User: The target is the POTRA domain of the outer membrane transporter CdiB from Dickeya dadantii.

Target sequence: FTLREIRFNHSTLLGQRDQTALTAGYLNRCNNLEQINQLMHDVSNWYIQRGYITSRAFLSEQDLSGGVLQLEILEG

Starting nanobody, numbered sequentially: QVQLVESGGGLVQAGGSLRLSCAASESTFSIKAMGWFRQAPGPEREFVATIFLSSGRTYYRNSVKGRFTISRDNAKNTVYLQMNNMKPEDTAVYYCAATKTFLIATDELYDYWGQGTQVTVSS

Predicted structure:
């Protein structure tokens, strides 16, 4: 499946540059669930590397038919 | 392995109603959602409806909203699709499907599939 947009919900620490850098490899390409899991891991690592070790990225129940993936962020 | 068995298909007049059932094997503990796809003559299955088993939240294709209702019976590991006010464009083979993920509506996301049941709506 192809993702045309990735949204970061409830993130205040990720600026647009960081969001772009984390997502560029996934947008407008064919993805599978393993690649989505890798994206989630990359996002969580961004927080951990900045000392936010209690932050989490996770997926909510959502419809992907529109090509928009929503990531839920808990910023500890 | 999860096995899905559909039933309840058949012939119905336009404006009529039909109820599909999908029974799952007892191995549903890893399943997050169950739902229905349909395929008319053509290359691709289209999403109809999905219900998340834990939350009970439902999602529908726009063209069936208000006419179709998906529901579940957790005691029987069974999902139902109540189809009301049926139209000739609803004619298709209907497939039950199940996913282990919170992401739905694209057939690539569903891990288990039934054999399909024919639904035909006459004008």
């Amino acid at each position: 499946f192809t993702l045309r947009e990735i949204r970061f919900n409830h993130s205040t620490l990720l600026g647009q540059r960081d969001q772009t850098a984390l997502t560029a490899g996934y947008l407008n390409r064919c993805n599978n669930l393993e690649q989505i899991n890798q994206l989630m891991h990359d996002v969580s690592n961004w927080y951990i590397q900045r000392g936010y070790i209690t932050s989490r990225a996770f997926l909510s129940e959502q419809d992907l038919s529109g090509g928009v993936l929503q990531l839920e962020i808990l910023e500890g | 392995q999860v096995q899905l068995v559909e039933s309840g298909g058949g012939l119905v007049q336009a404006g009529g109603s039909l109820r599909l059932s999908c029974a799952a094997s007892e191995s549903t503990f890893s399943i997050k959602a169950m739902g229905w796809f349909r395929q008319a003559p053509g290359p691709e299955r289209e999403f109809v409806a999905t219900i998340f088993l834990s939350s009970g939240r439902t999602y529908y294709r726009n063209s069936v909203k208000g006419r179709f209702t998906i529901s579940r019976d957790n005691a029987k590991n069974t999902v139902y699709l109540q189809m009301n006010n049926m139209k000739p464009e609803d004619t298709a083979v209907y497939y039950c499907a199940a996913t282990k993920t919170f992401l739905i509506a694209t057939d690539e996301l569903y891990d288990y599939w039934g054999q399909g049941t024919q639904v035909t709506v006459s004008s």

All structures and binding changes here come from computational predictions for each variant, not from measurements.

How does predicted affinity change with L103P in the binder's CDR3?

Model: It falls sharply. Leu103 nestles against the target's Leu59, Gln62, Leu64 and Leu69, while the proline design has no reliable placement. Proline probably reaches too little of this largely hydrophobic patch, and it may distort the loop.

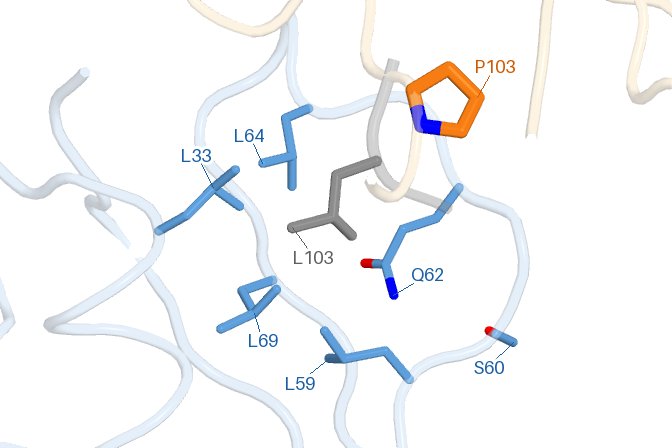
L103P, overlaid on the earlier pose near target Leu59, Gln62, Leu64 and Leu69, with the old side chain gray, the new one orange and target residues blue. Throughout, dashed lines are the polar contacts of just the one model drawn; the description keeps to bonds found in a majority of the models.

User: Does I104Y/E108I reduce predicted binding?

Model: Yes, greatly. The binder's Ile104 forms backbone hydrogen bonds with target Gln62 and Leu64 and rests against Asp63, while its Glu108 hydrogen-bonds to the backbone of target Phe1. Isoleucine's side chain cannot make that bond, and tyrosine adds bulk. No dependable complex emerges, and either substitution could be responsible.

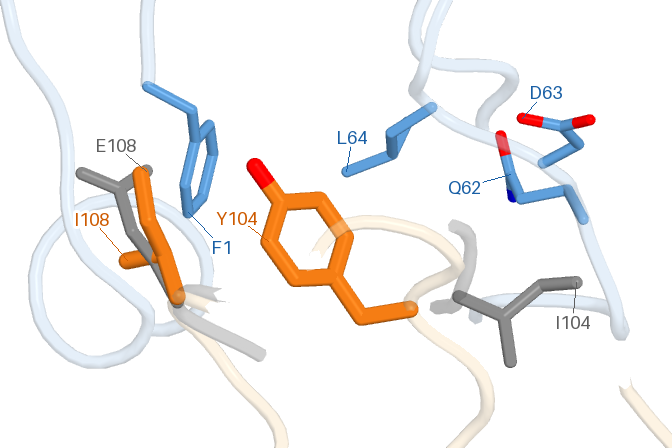
I104Y/E108I, overlaid on the earlier pose beside target Phe1, Gln62, Asp63 and Leu64.

User: Is the L109N design expected to retain less affinity than the starting one?

Model: Yes, far less. Leu109 in CDR3 lies against the target's Phe1 and Leu33. Polar asparagine is probably a poor partner for those greasy side chains, and the binder's position becomes uncertain.

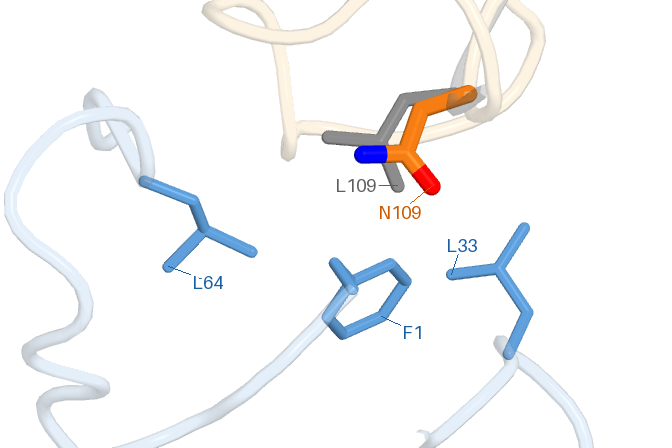
L109N, overlaid on the earlier pose near target Phe1, Leu33 and Leu64.

User: Where does Y59E/L103F land relative to the best design so far?

Model: Far below it in predicted binding, with no trustworthy pose. Tyr59 in CDR2 leans on target Asp63, which could repel a glutamate. Phenylalanine might also crowd the patch that binder Leu103 occupies, but the two effects cannot be separated.

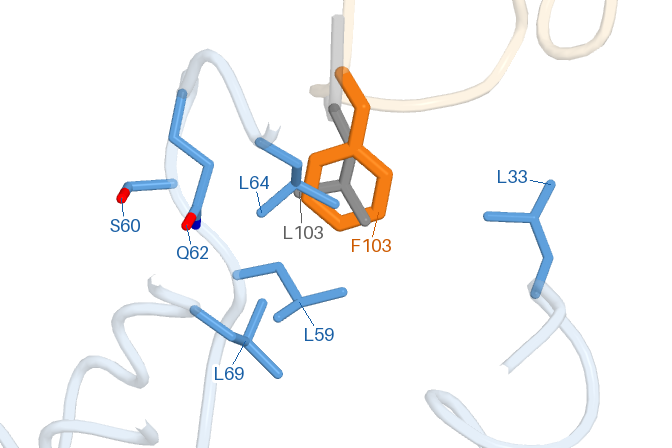
L103F, with target residues including Leu59, Gln62, Leu64 and Leu69.

User: Would F102V strengthen the binder's modelled grip?

Model: Yes, it strengthens it. Phe102 in CDR3 contacts target Ser60 and Glu61 and makes a backbone hydrogen bond with Gln62. Valine keeps all of this and also meets target Leu59, suggesting that a compact, branched side chain fits this loop more snugly. F102V is carried forward.

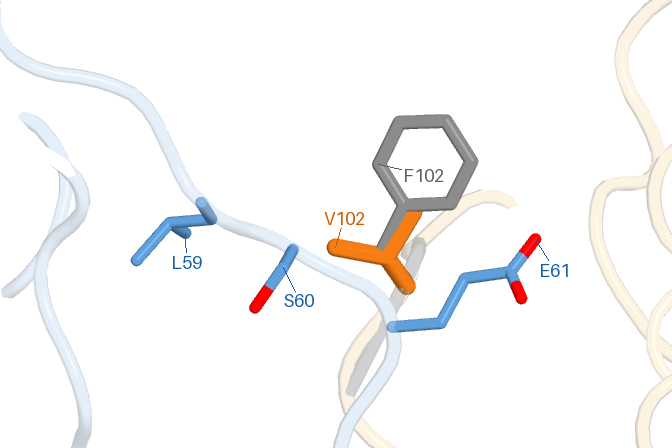
F102V beside target Leu59, Ser60 and Glu61.

User: If V102S were built, would it beat the best design so far?

Model: Probably not; it is predicted to fall short. Serine keeps the backbone bond to target Gln62 and the contact with Glu61, but loses Leu59 and Ser60. It seems to lack the nonpolar surface that valine presents there.

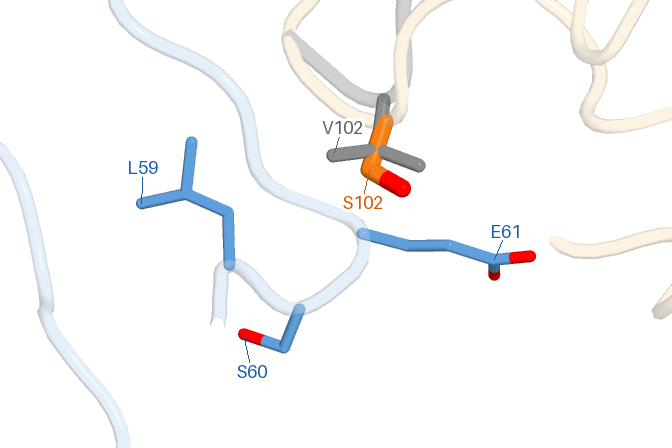
V102S near target Leu59, Ser60 and Glu61.

User: What does F52K in CDR2 do to predicted affinity?

Model: It lowers it. Phe52 sits against target Glu61, and lysine keeps that contact and adds a salt bridge. Binder Glu108 also gains packing with target Phe1. However, binder Ser55 loses its hydrogen bond to Glu61, and Leu103 loses touch with target Leu69. The new charge pair apparently does not make up for the disturbed fit.

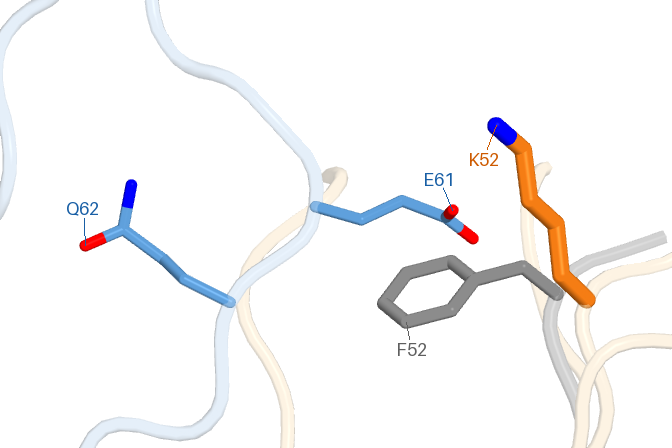
F52K beside target Glu61 and Gln62.

User: Does L103F/I104P reduce computed binding?

Model: Yes, severely, and the complex cannot be modelled with confidence. Proline lacks the amide hydrogen that binder Ile104 can contribute to its backbone pairing with target Gln62 and Leu64. Phenylalanine may also be too large in place of Leu103, though neither substitution is isolated here.

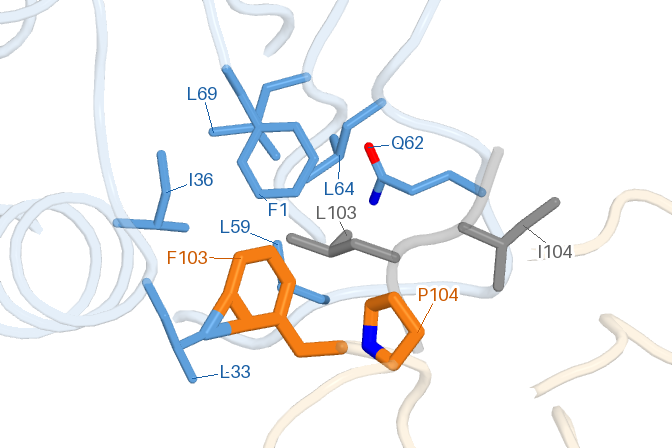
L103F/I104P, with target residues including Leu59, Gln62, Leu64 and Leu69.

User: Does the T101A design retain less predicted affinity than the best so far?

Model: Yes, it retains less. Thr101 in CDR3 only grazes target Leu33, and so does alanine, so the contacts do not explain the drop. Threonine's branched side chain may help shape the loop.

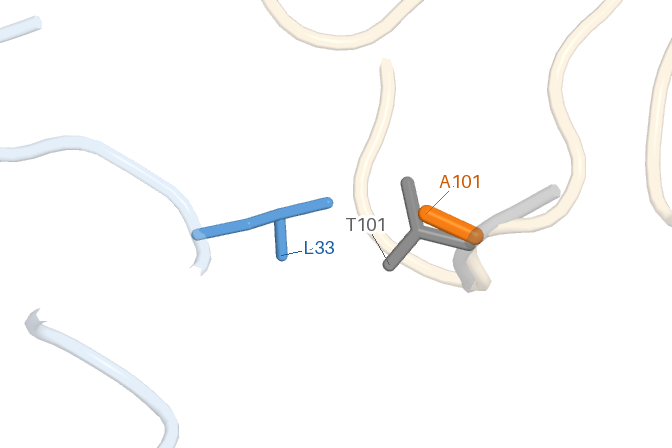
T101A near target Leu33.

User: Where does F52R land in the predictions?

Model: Far below the best design so far. Arginine could in principle pair with target Glu61, but no convincing pose is found. Since lysine also loses ground, the flat ring of binder Phe52 appears to suit this spot better than a long, positively charged side chain.

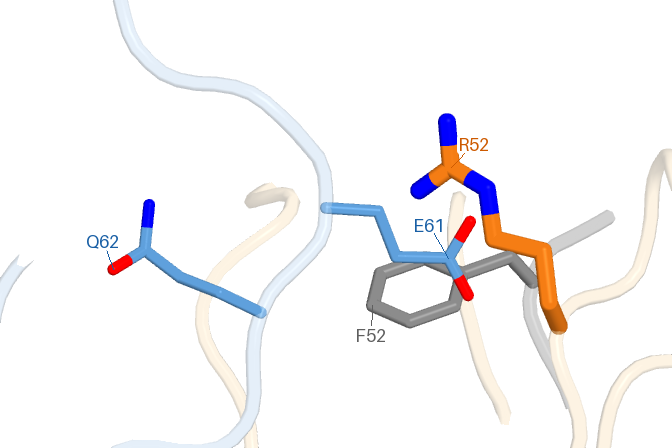
F52R near target Glu61 and Gln62.

User: Would I104W/E108L be expected to tighten the grip?

Model: No, the predicted grip is much weaker and the binding arrangement is unresolved. Tryptophan may crowd the place where binder Ile104 pairs with target Gln62 and Leu64, and leucine cannot replace Glu108's hydrogen bond to target Phe1. As with I104Y/E108I, their separate contributions are unknown.

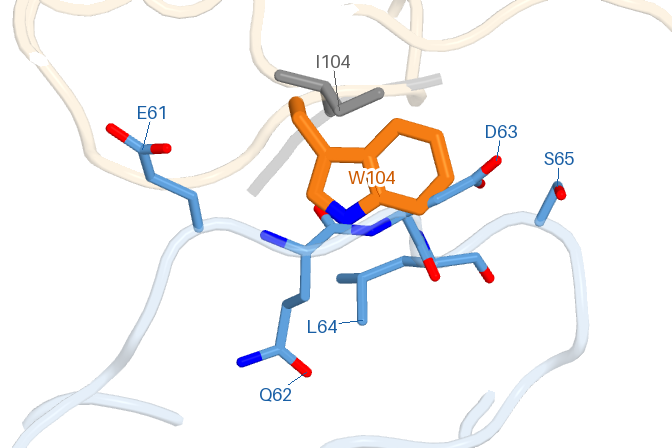
I104W, overlaid on the earlier pose along target Glu61 to Ser65.

User: Assuming R57E were built, would it outdo the best design so far?

Model: Probably not; it is predicted to fall far short and has no reliable placement. Arg57 in CDR2 only brushes target Glu61, but reversing its charge puts two acidic side chains close together, where they probably repel.

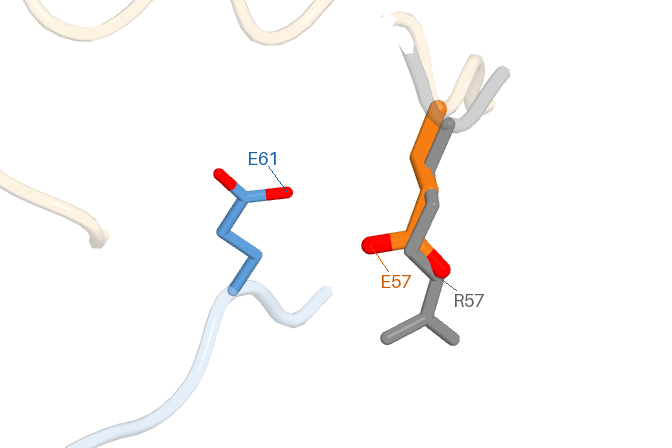
R57E near target Glu61.

User: Describe the change in predicted affinity from K32R/A33G in CDR1.

Model: It rises. Neither binder position makes lasting contact with the target before or after, so contacts offer no explanation. An indirect effect on the binding loops is possible, from either substitution. Both are carried forward.

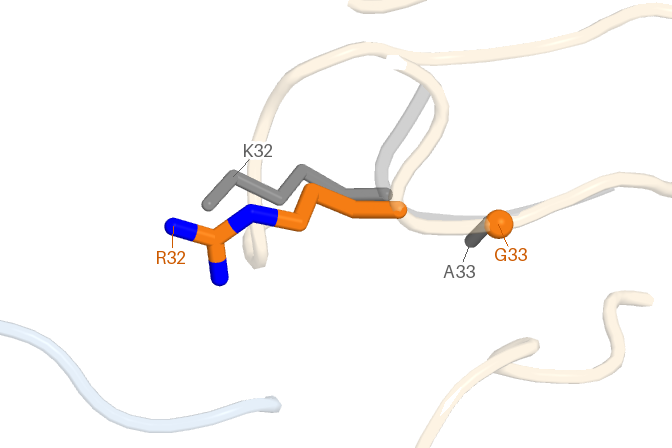
K32R/A33G, with no target residue close enough to be drawn.

User: Does T101S/L109I reduce predicted binding?

Model: Yes, it reduces it. Serine skims target Leu33, just as binder Thr101 does. Leu109 now contacts only target Phe1, whereas isoleucine reaches Leu33 too, so the contacts do not account for the loss. The T101A result makes losing threonine a plausible cause, but this pair cannot settle it.

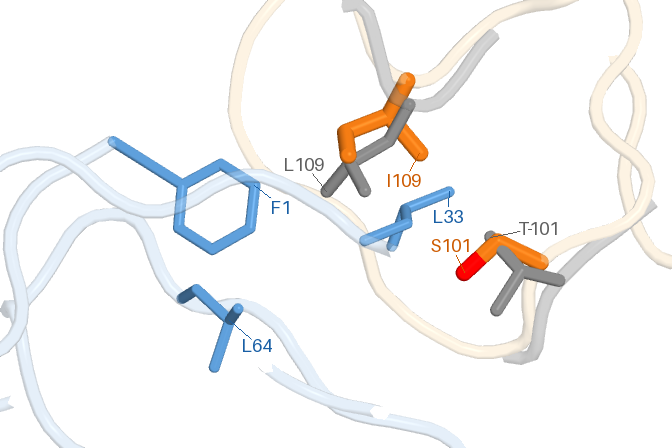
T101S/L109I near target Phe1, Leu33 and Leu64.

User: Is the E108K design expected to retain less affinity than the best so far?

Model: Yes, it holds less. Binder Glu108 lies against target Phe1 and hydrogen-bonds to its backbone, while lysine makes no persistent target contact. The site seems to want a hydrogen-bond acceptor, which lysine's side chain is not.

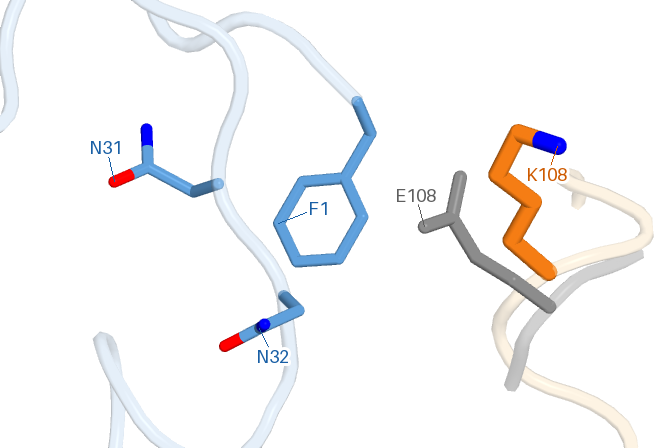
E108K near target Phe1, Asn31 and Asn32.

User: Where does A105G land relative to the best design so far?

Model: Above it in predicted binding. Ala105 in CDR3 lightly touches target Asp63, Leu64 and Ser65, and glycine brushes only Asp63 and Ser65. No new contact explains the gain, though glycine's flexibility may ease the backbone pairing of neighboring Ile104. A105G is carried forward.

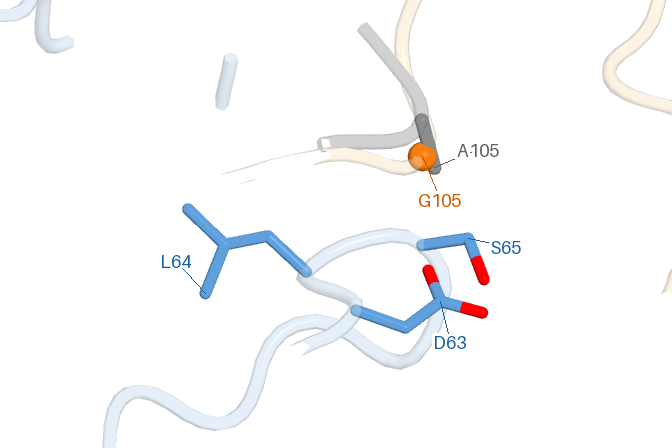
A105G beside target Asp63, Leu64 and Ser65.

User: Would S54R in CDR2 strengthen the modelled grip?

Model: No, predicted binding stays roughly where it was. Neither serine nor arginine engages the target consistently, so the added charge seems to have no partner. The binder keeps Ser54.

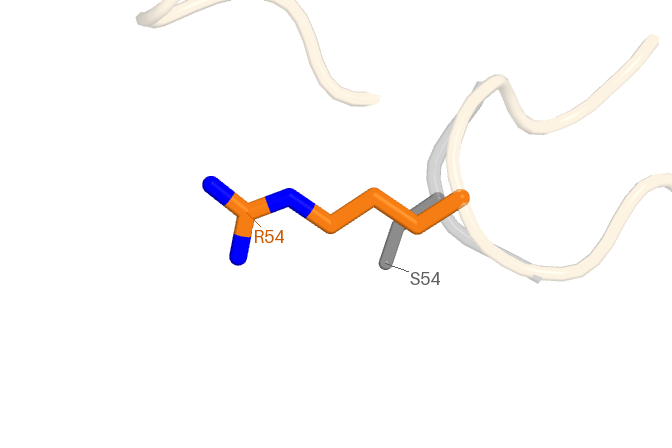
S54R, with no target residue near enough to be drawn.

User: Which design is best overall, and what does this target want from a binder?

Model: The best carries K32R/A33G/F102V/A105G. It is predicted to bind far better than the starting design, although confidence in its interface is only moderate.

Final sequence: QVQLVESGGGLVQAGGSLRLSCAASESTFSIRGMGWFRQAPGPEREFVATIFLSSGRTYYRNSVKGRFTISRDNAKNTVYLQMNNMKPEDTAVYYCAATKTVLIGTDELYDYWGQGTQVTVSS

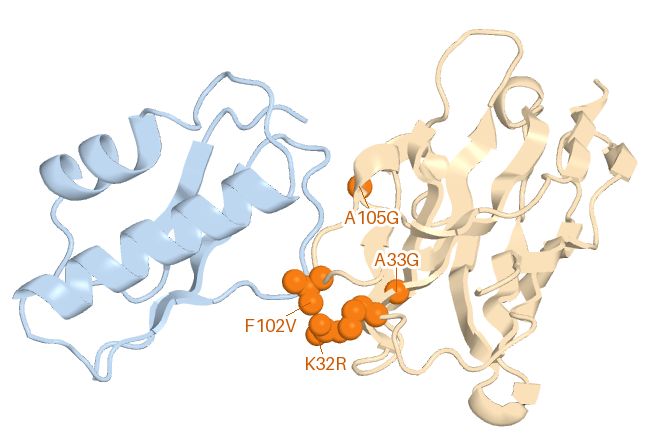
The final complex, with the target pale blue, the binder pale orange and the side chains that differ from the start as orange spheres.

The predictions favor a CDR3 that pairs backbone to backbone with the target's Gln62 and Leu64, through binder positions 102 and 104. They favor compact hydrophobic side chains along this stretch: Val102 against target Leu59, Ser60 and Glu61, Leu103 against Leu59, Gln62 and Leu64, and Ile104 against Asp63. Nearby, they prefer threonine at 101 and glycine at 105. The binder's Glu108 supplies a hydrogen bond to the backbone of target Phe1, and Leu109 gives Phe1 and Leu33 a nonpolar partner.

In the final model, CDR2 gathers around target Glu61. Phe52 rests on it, Ser55 hydrogen-bonds to it, Arg57 forms a salt bridge with it, and Tyr59 bonds to its backbone while leaning on Asp63. The CDR1 pair Arg32 and Gly33 is favored too, without direct contact.

The predictions argue against proline at binder position 103, serine at 102, asparagine at 109, a positive charge at 52 or 108, and a negative charge at 57. Aromatic rings at 103 or 104, proline at 104 and glutamate at 59 also look risky, though these appear only alongside other substitutions.